# Side-chain substitutions in a minibinder against a streptococcal effector-binding domain

A protein surface that mixes charged and nonpolar groups poses a double problem: a binder must cover the greasy parts without leaving nearby charges stripped of water and unpaired. The site considered here, on the integron-associated effector binding protein domain-containing protein from Streptococcus, was of this kind. Its strands and loops presented basic and acidic residues alongside aromatic rings, aliphatic side chains and a proline.

Target sequence: MDIRPKTLSIVQMVGYKEEGLVGVLTDEICWDVYALGQDFIEGMLDTVYSDGPVYFKSYPFSDLESVAIFTTFGNKITPTGEEVGPLLFEEKILIESDDFATFLSDNLSEYYEALASKYSGKPLDNLAVYHVLYHPSETSVVVDAYSSWEED

Starting minibinder, 92 residues: MKYMEAVVNAARALGIEVLEYDEEEHIAQVAKENADGSIDIYDIVINGKDENGAFISIKYADGRIVQFQDNIKDDPDAADTIERRAKVFLAV

In silico complex, binder last:
Amino acid sequence: MDIRPKTLSIVQMVGYKEEGLVGVLTDEICWDVYALGQDFIEGMLDTVYSDGPVYFKSYPFSDLESVAIFTTFGNKITPTGEEVGPLLFEEKILIESDDFATFLSDNLSEYYEALASKYSGKPLDNLAVYHVLYHPSETSVVVDAYSSWEED
Amino acid sequence: MKYMEAVVNAARALGIEVLEYDEEEHIAQVAKENADGSIDIYDIVINGKDENGAFISIKYADGRIVQFQDNIKDDPDAADTIERRAKVFLAV
């Protein structure tokens, strides 16, 4: 698996935090999240015109059982102060990642193992991964993955 | 920038025949032989770009179109990124 630096730039995001995902660390997560993301997009059609793929952000080396699932949108919306439920809005994400890779979702565990090996000896709890999901065929999900060291 | 050459390199690395390509028009057409001996023809296009990036589209033989936006102007290795992605997408 070839891993190298690349910047992820996303503008005009809408999404939500999906909680209680069982098996967040399983190889199935990309298919499950893709389906949830498509359902979210379909549910938002009256409010948002989505023009992007399904994205998700997780912390694969932590005990978190939730992920942020999101897409991009082409119409101008401004979250009100009343913000609907758990919806997340962000105008721009810019992630300067050292660990970009493109692979079939079946190889997600290989990507995480490569990160664990590369950063051997470091606590990885703060290592987020942004995943961009494409569905080019009925049997395939392709993943663009970008690591991000987050502080807090 | 040699974006369609990168696509062609990916196709050839997979043993996929390149029927033609045009670097100026950002179009490539390739022929992939399936396991049953049938041949699928794929059209690969890099469309439009603005200050936010370019759309890269792959039209599969069944008529499906996969598009992704890529900020190729901020990627000094954009051609190599396109080659790596094309290898994955063309292999499926």

All structures and binding effects described here were computational estimates, which experiments would have to confirm. Each round compared one substitution in the binder with the incumbent, the best design up to that point.

## Strand 5 and the charged part of helix 2

Round 1 tested p.Val66Tyr in binder strand 5, where valine rested against target Tyr134 and Pro136. The variant ranked lower than the starting design and was set aside. It could not be placed reliably on the target, possibly because the ring was too large for the space that valine occupied.

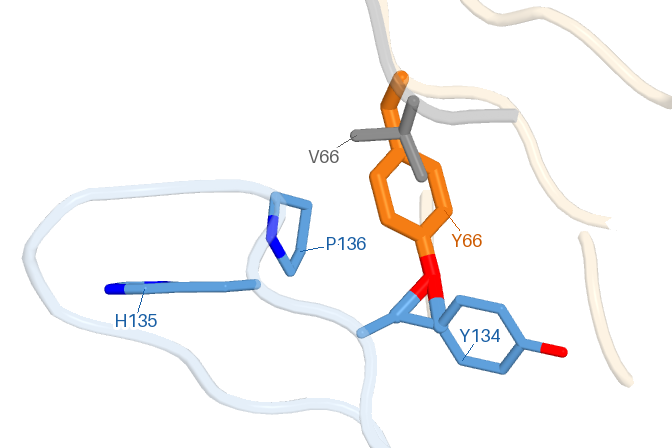
Binder substitution p.Val66Tyr, with the old side chain in gray, the new one in orange, and target Tyr134, His135 and Pro136 in blue. Dashes in these pictures mark polar contacts in a single prediction; only those that persist from model to model count as bonds in the text.

In round 2, p.Asp80Glu lengthened a helix 2 side chain that formed a salt bridge with target Arg4. The change was predicted to be harmless but offered no gain and was not retained. Glutamate found no stable partner, and binder Arg84 lost its packing against target Arg4, while binder Val88 gained contact with target Leu104. The original salt bridge probably contributed little.

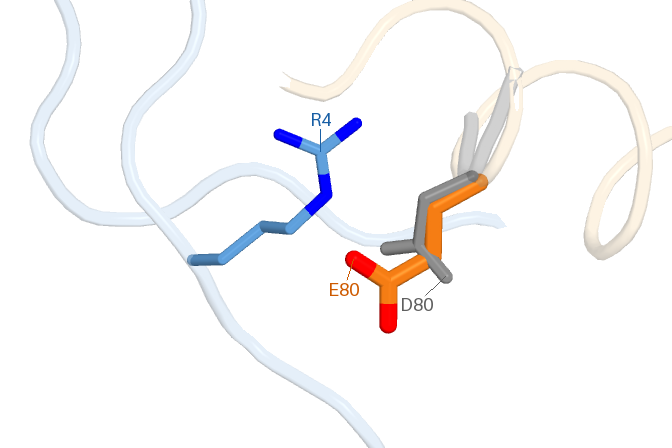
Binder substitution p.Asp80Glu, shown with target Arg4.

Round 3 introduced p.Thr81Asp at the next helix position, where threonine hydrogen-bonded to target Arg4 and lay against target Lys6 and Phe100. This substitution was predicted to boost binding and was carried forward. Aspartate formed salt bridges with both basic residues, suggesting that a negative charge suited this spot better than a neutral hydroxyl. Binder Asp77 also replaced binder Asp80 as a partner of target Arg4, and binder Arg85 gained contact with target Phe100.

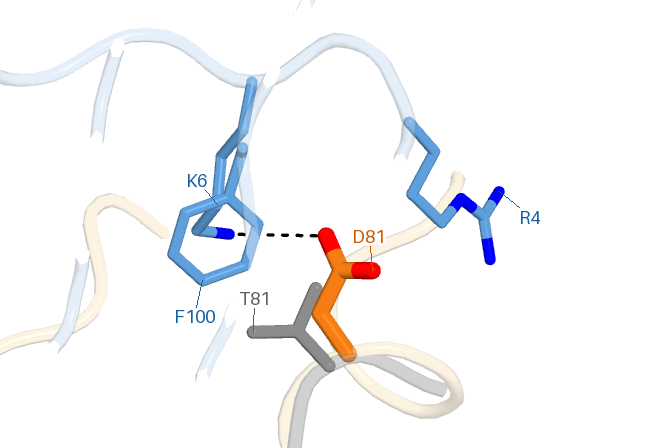
Binder substitution p.Thr81Asp, shown with target Arg4, Lys6 and Phe100.

## The target's sheet face and proline-containing loop

Round 4 examined p.Arg85Tyr in helix 2. The arginine lay across target Phe100 and Thr102 and formed a salt bridge with target Asp144, although it also sat near the like charge of target Lys6. The variant came out far behind the incumbent in the prediction, with no dependable binding arrangement. Losing the ion pair and adding a rigid ring may have outweighed any relief from repulsion.

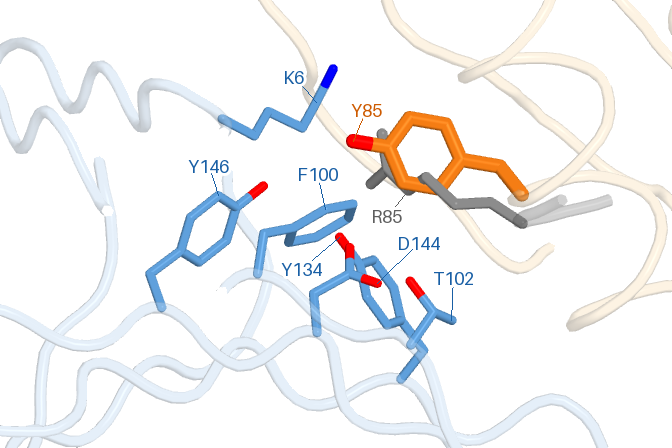
The p.Arg85Tyr variant overlaid on the earlier design's pose, with target Lys6, Phe100, Thr102, Tyr134, Asp144 and Tyr146.

In round 5, p.Arg64His replaced a strand 5 arginine that touched target Ser137 and hydrogen-bonded to the backbone of target Pro136 and Ser137. The two designs ranked about level, so the incumbent stayed. Histidine kept the backbone bond to Pro136, suggesting that this loop did not require the full reach of arginine.

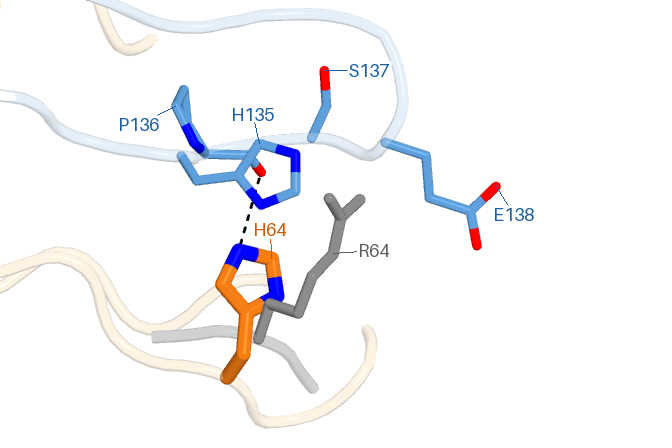
Binder substitution p.Arg64His beside target His135, Pro136, Ser137 and Glu138.

Round 6 applied p.Arg85Phe to the arginine that paired with target Asp144 and covered target Phe100 and Thr102. The result was inferior by the score, and its position on the target was uncertain. Like tyrosine, phenylalanine offered no positive charge to the aspartate, a plausible cause of both setbacks.

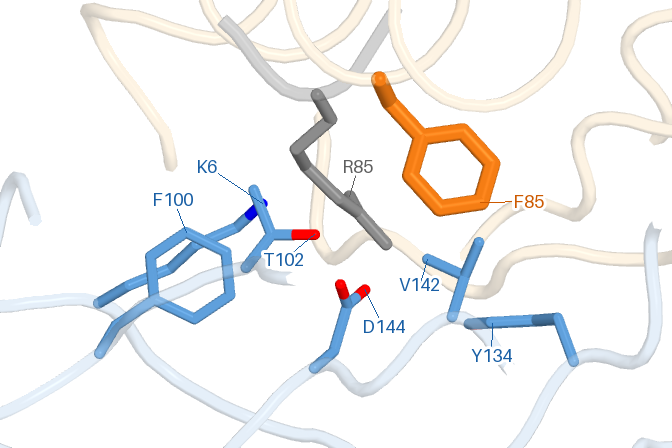
Binder substitution p.Arg85Phe with target Lys6, Phe100, Thr102, Tyr134, Val142 and Asp144.

Round 7 used p.Arg64Asn to put a short, neutral amide in place of the arginine bonded to the backbone of target Pro136 and Ser137. The predicted effect was neutral, and arginine was retained. Asparagine bonded to the backbone of target His135 and Pro136, so an uncharged hydrogen-bond donor appeared sufficient.

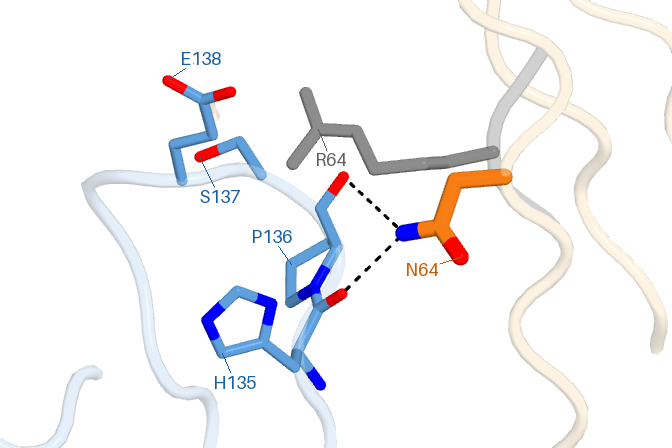
Binder substitution p.Arg64Asn beside the target loop from His135 to Glu138.

In round 8, p.Val92Phe enlarged the binder's C-terminal residue, which nestled against target Leu104, Pro136 and Ser140. The substitution was predicted to diminish binding. Phenylalanine kept those partners and also reached target Val142, but binder Val88 lost contact with target Phe103. The ring may have gained its extra contact at the expense of the neighboring helix's fit.

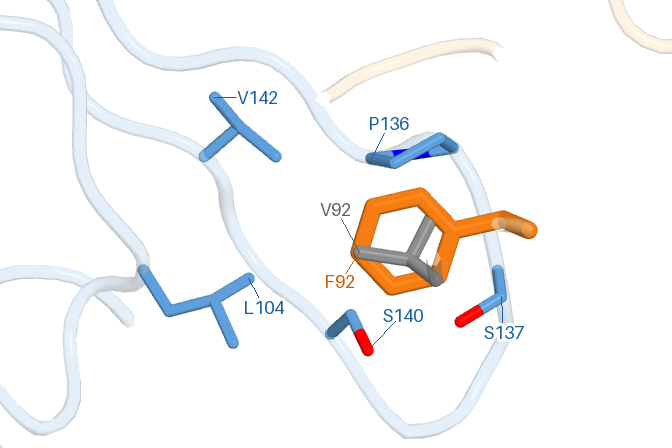
Binder substitution p.Val92Phe with target Leu104, Pro136, Ser137, Ser140 and Val142.

Round 9 tested p.Phe89Met in helix 2, where the phenyl ring met target Tyr134 and Val142. This variant ranked lower. Methionine preserved both contacts and added target Pro136. Elsewhere, binder Gln69 gained a hydrogen bond to target Tyr55, and binder Val88 parted from target Phe103. A flexible chain perhaps filled this nonpolar space less well than a flat, rigid ring.

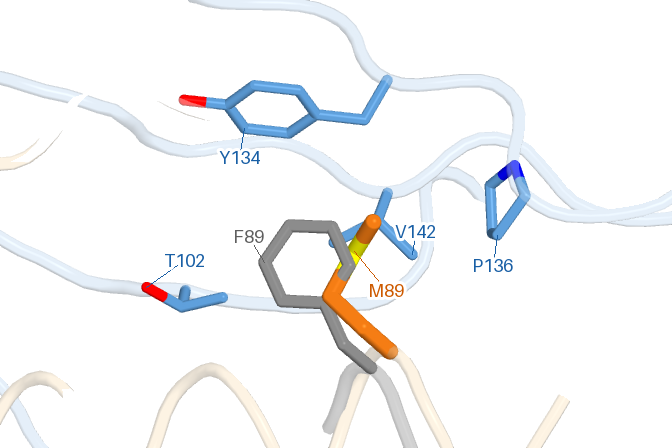
Binder substitution p.Phe89Met with target Thr102, Tyr134, Pro136 and Val142.

In round 10, p.Arg64Lys exchanged one basic residue for another where arginine bonded to the backbone of target Pro136 and Ser137. It was predicted to be harmless, without displacing the incumbent. Lysine hydrogen-bonded to target His135, including its backbone, and leaned on target Pro136. Together with histidine and asparagine, it suggested that the loop accepted quite different polar partners.

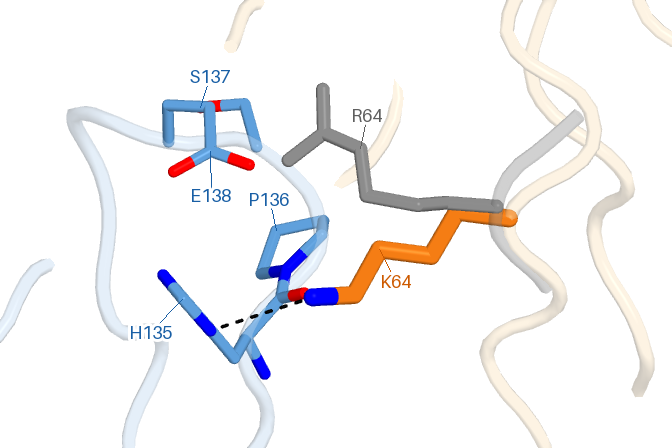
Binder substitution p.Arg64Lys with target His135, Pro136, Ser137 and Glu138.

Round 11 made p.Tyr60Leu in strand 4, removing a ring that lay against target Pro136. The variant came out behind in the prediction. Leucine still touched the proline, while binder Asp81 gained packing with target Lys6 and binder Arg85 a hydrogen bond to target Tyr146. These contacts did not explain the decline, although aromatic rings generally make good partners for proline.

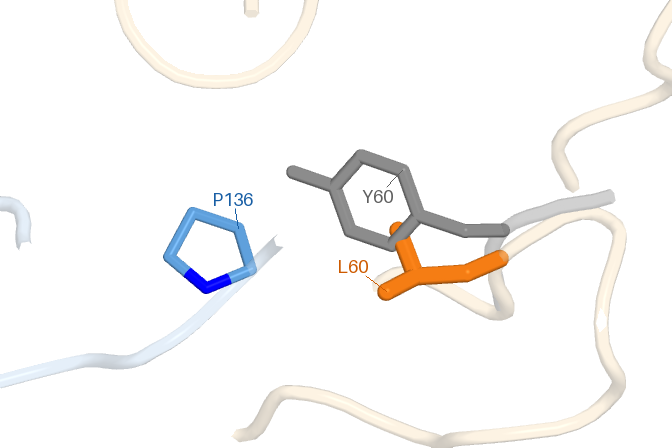
Binder substitution p.Tyr60Leu next to target Pro136.

In round 12, p.Arg85Trp placed an indole where arginine contacted target Phe100, Thr102 and Asp144. The change was predicted to be harmful, and no well-defined complex emerged. All three aromatic replacements thus pointed to a preference for a flexible, positively charged side chain here.

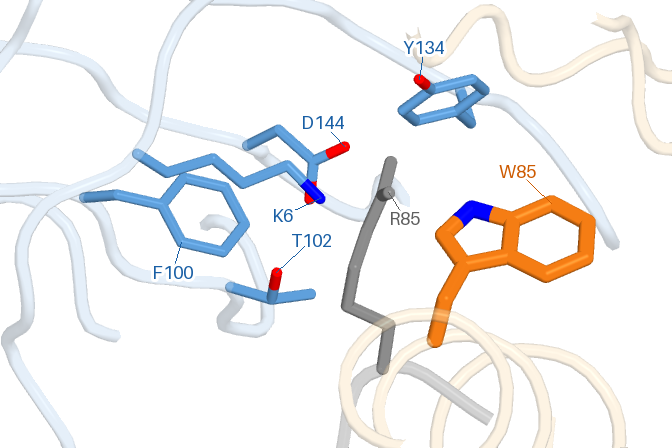
Binder substitution p.Arg85Trp with target Lys6, Phe100, Thr102, Tyr134 and Asp144.

Round 13 introduced p.Val92Tyr at the terminal valine adjoining target Leu104, Pro136 and Ser140. The variant was markedly inferior by the score, and its placement remained unresolved. As with phenylalanine, bulk was a likely difficulty, perhaps compounded by the cost of partly burying a hydroxyl group.

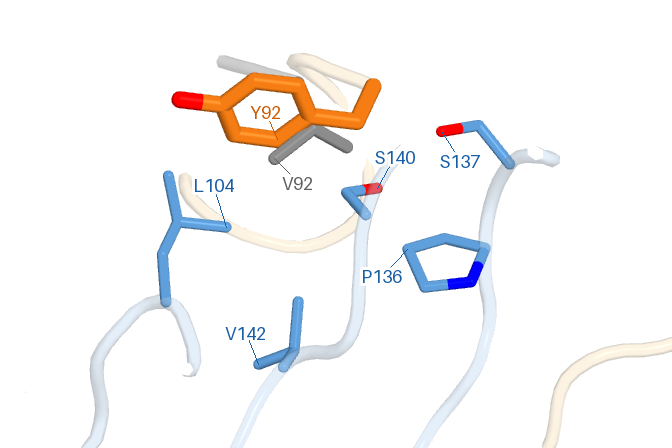
Binder substitution p.Val92Tyr with target Leu104, Pro136, Ser137, Ser140 and Val142.

## Binder strands 4 and 5

In round 14, p.Asp70Glu added a methylene group to the strand 5 acid that paired with target Lys6. The variant ranked far higher and became the incumbent, now carrying both p.Thr81Asp and p.Asp70Glu. Glutamate formed a salt bridge with the same lysine, while binder Asp77 lost its bridge to target Arg4. The contacts alone did not account for so large a gain, but the longer side chain may have reached the lysine with less strain.

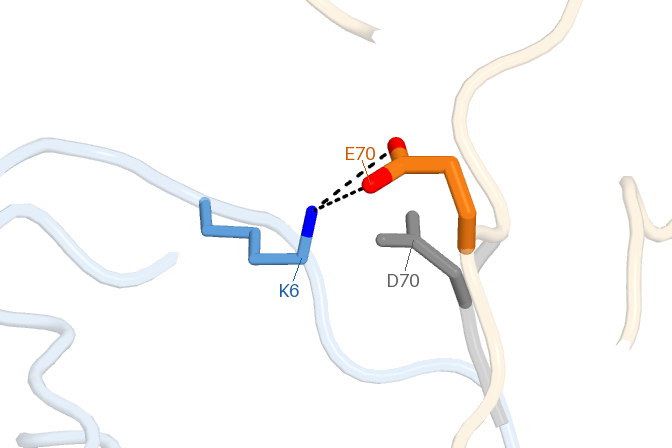
Binder substitution p.Asp70Glu, shown with target Lys6.

Round 15 tested p.Val66Thr, exchanging a methyl for a hydroxyl in the residue set against target Tyr134 and Pro136. It was predicted to diminish binding and was dropped. Threonine retained both contacts with nearly the same shape, which implicated its polarity. Given the earlier tyrosine result, the position appeared to favor a side chain both small and nonpolar.

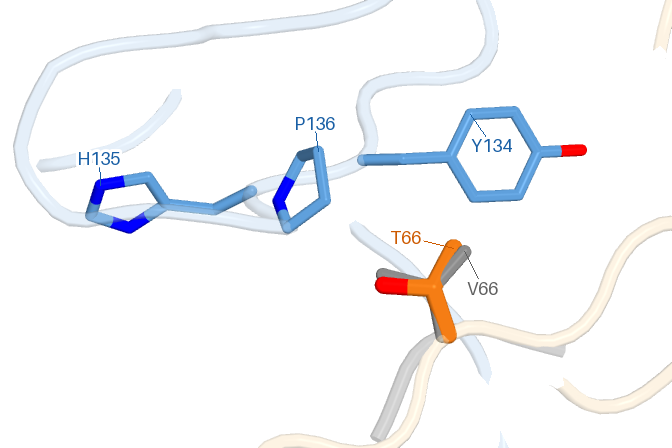
Binder substitution p.Val66Thr with target Tyr134, His135 and Pro136.

In round 16, p.Gly53Glu added an acidic side chain at a strand 4 position that had no persistent contact with the target. The substitution was predicted to be helpful and joined the two already retained. Glutamate only grazed target Ser9, but binder Asn71 gained a backbone hydrogen bond to target Lys6, and binder Asp75 a salt bridge with it. Binder Arg85 also no longer sat close to that lysine's charge. The benefit therefore seemed indirect, possibly arising from a small shift in how the binder sat.

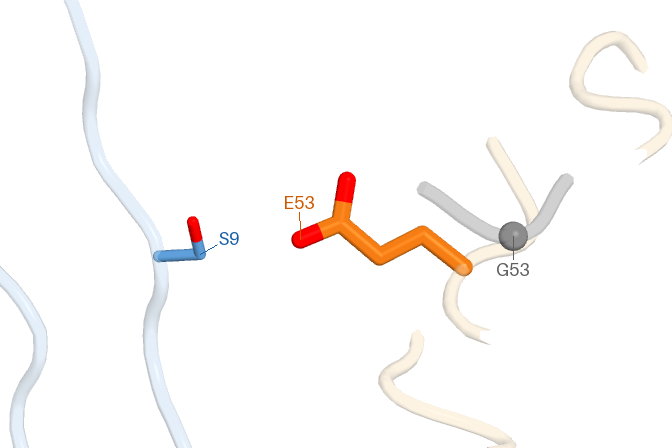
Binder substitution p.Gly53Glu, shown with target Ser9.

## The nonpolar face of helix 2

Round 17 examined p.Val88Tyr, at a valine seated against target Thr102, Phe103 and Val142. The variant came out far behind in the prediction. Tyrosine kept these contacts, reached target Leu104 and hydrogen-bonded to the backbone of target Thr102. Along the target loop, binder Val92 shifted from Ser140 to Ser137, and binder Arg64 traded its Ser137 contact for bonds to the backbone of His135 and Pro136. The added contacts did not explain the result, though the rearrangement suggested that the ring had disturbed a close fit.

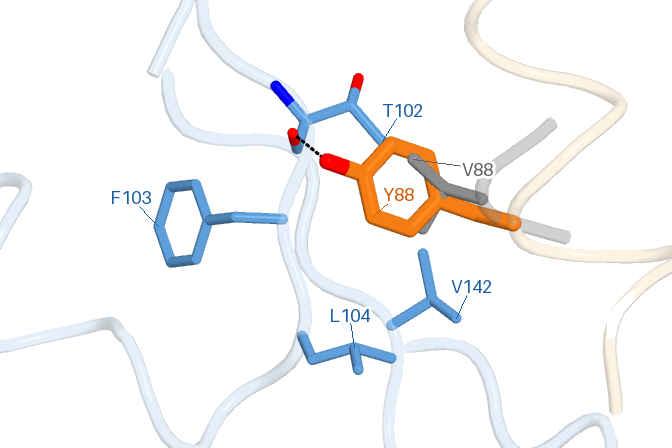
Binder substitution p.Val88Tyr with target Thr102, Phe103, Leu104 and Val142.

## The interface as a whole

The best design in the series combined p.Gly53Glu, p.Asp70Glu and p.Thr81Asp. It ranked far higher than the starting design, and its interface was predicted with confidence.

Final sequence: MKYMEAVVNAARALGIEVLEYDEEEHIAQVAKENADGSIDIYDIVINGKDENEAFISIKYADGRIVQFQENIKDDPDAADDIERRAKVFLAV

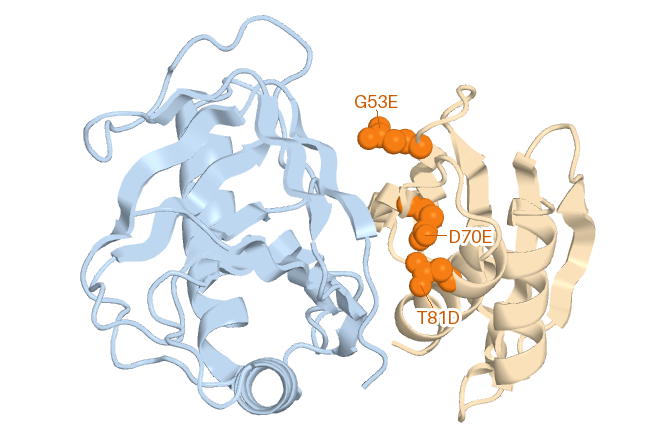
The final complex, with the target in pale blue, the binder in pale orange, and side chains that differ from the start as orange spheres.

The predictions favored acidic binder residues around the target's basic pair: glutamate at position 70 facing target Lys6, supported by binder Asp75, and aspartate at position 81 bridging target Arg4 and Lys6. Glutamate at binder position 53 appeared to help indirectly. Opposite target Asp144, binder position 85 favored arginine over every aromatic residue tried.

Across the nonpolar surface, the predictions favored compact valines at binder positions 66, 88 and 92, and aromatic rings at 60 and 89. Binder position 64 tolerated varied hydrogen-bond donors, and position 80 either acid. The changes to avoid were replacing those valines with rings, adding polarity at 66, and exchanging the existing rings for aliphatic chains, even when the modelled replacement touched more of the target.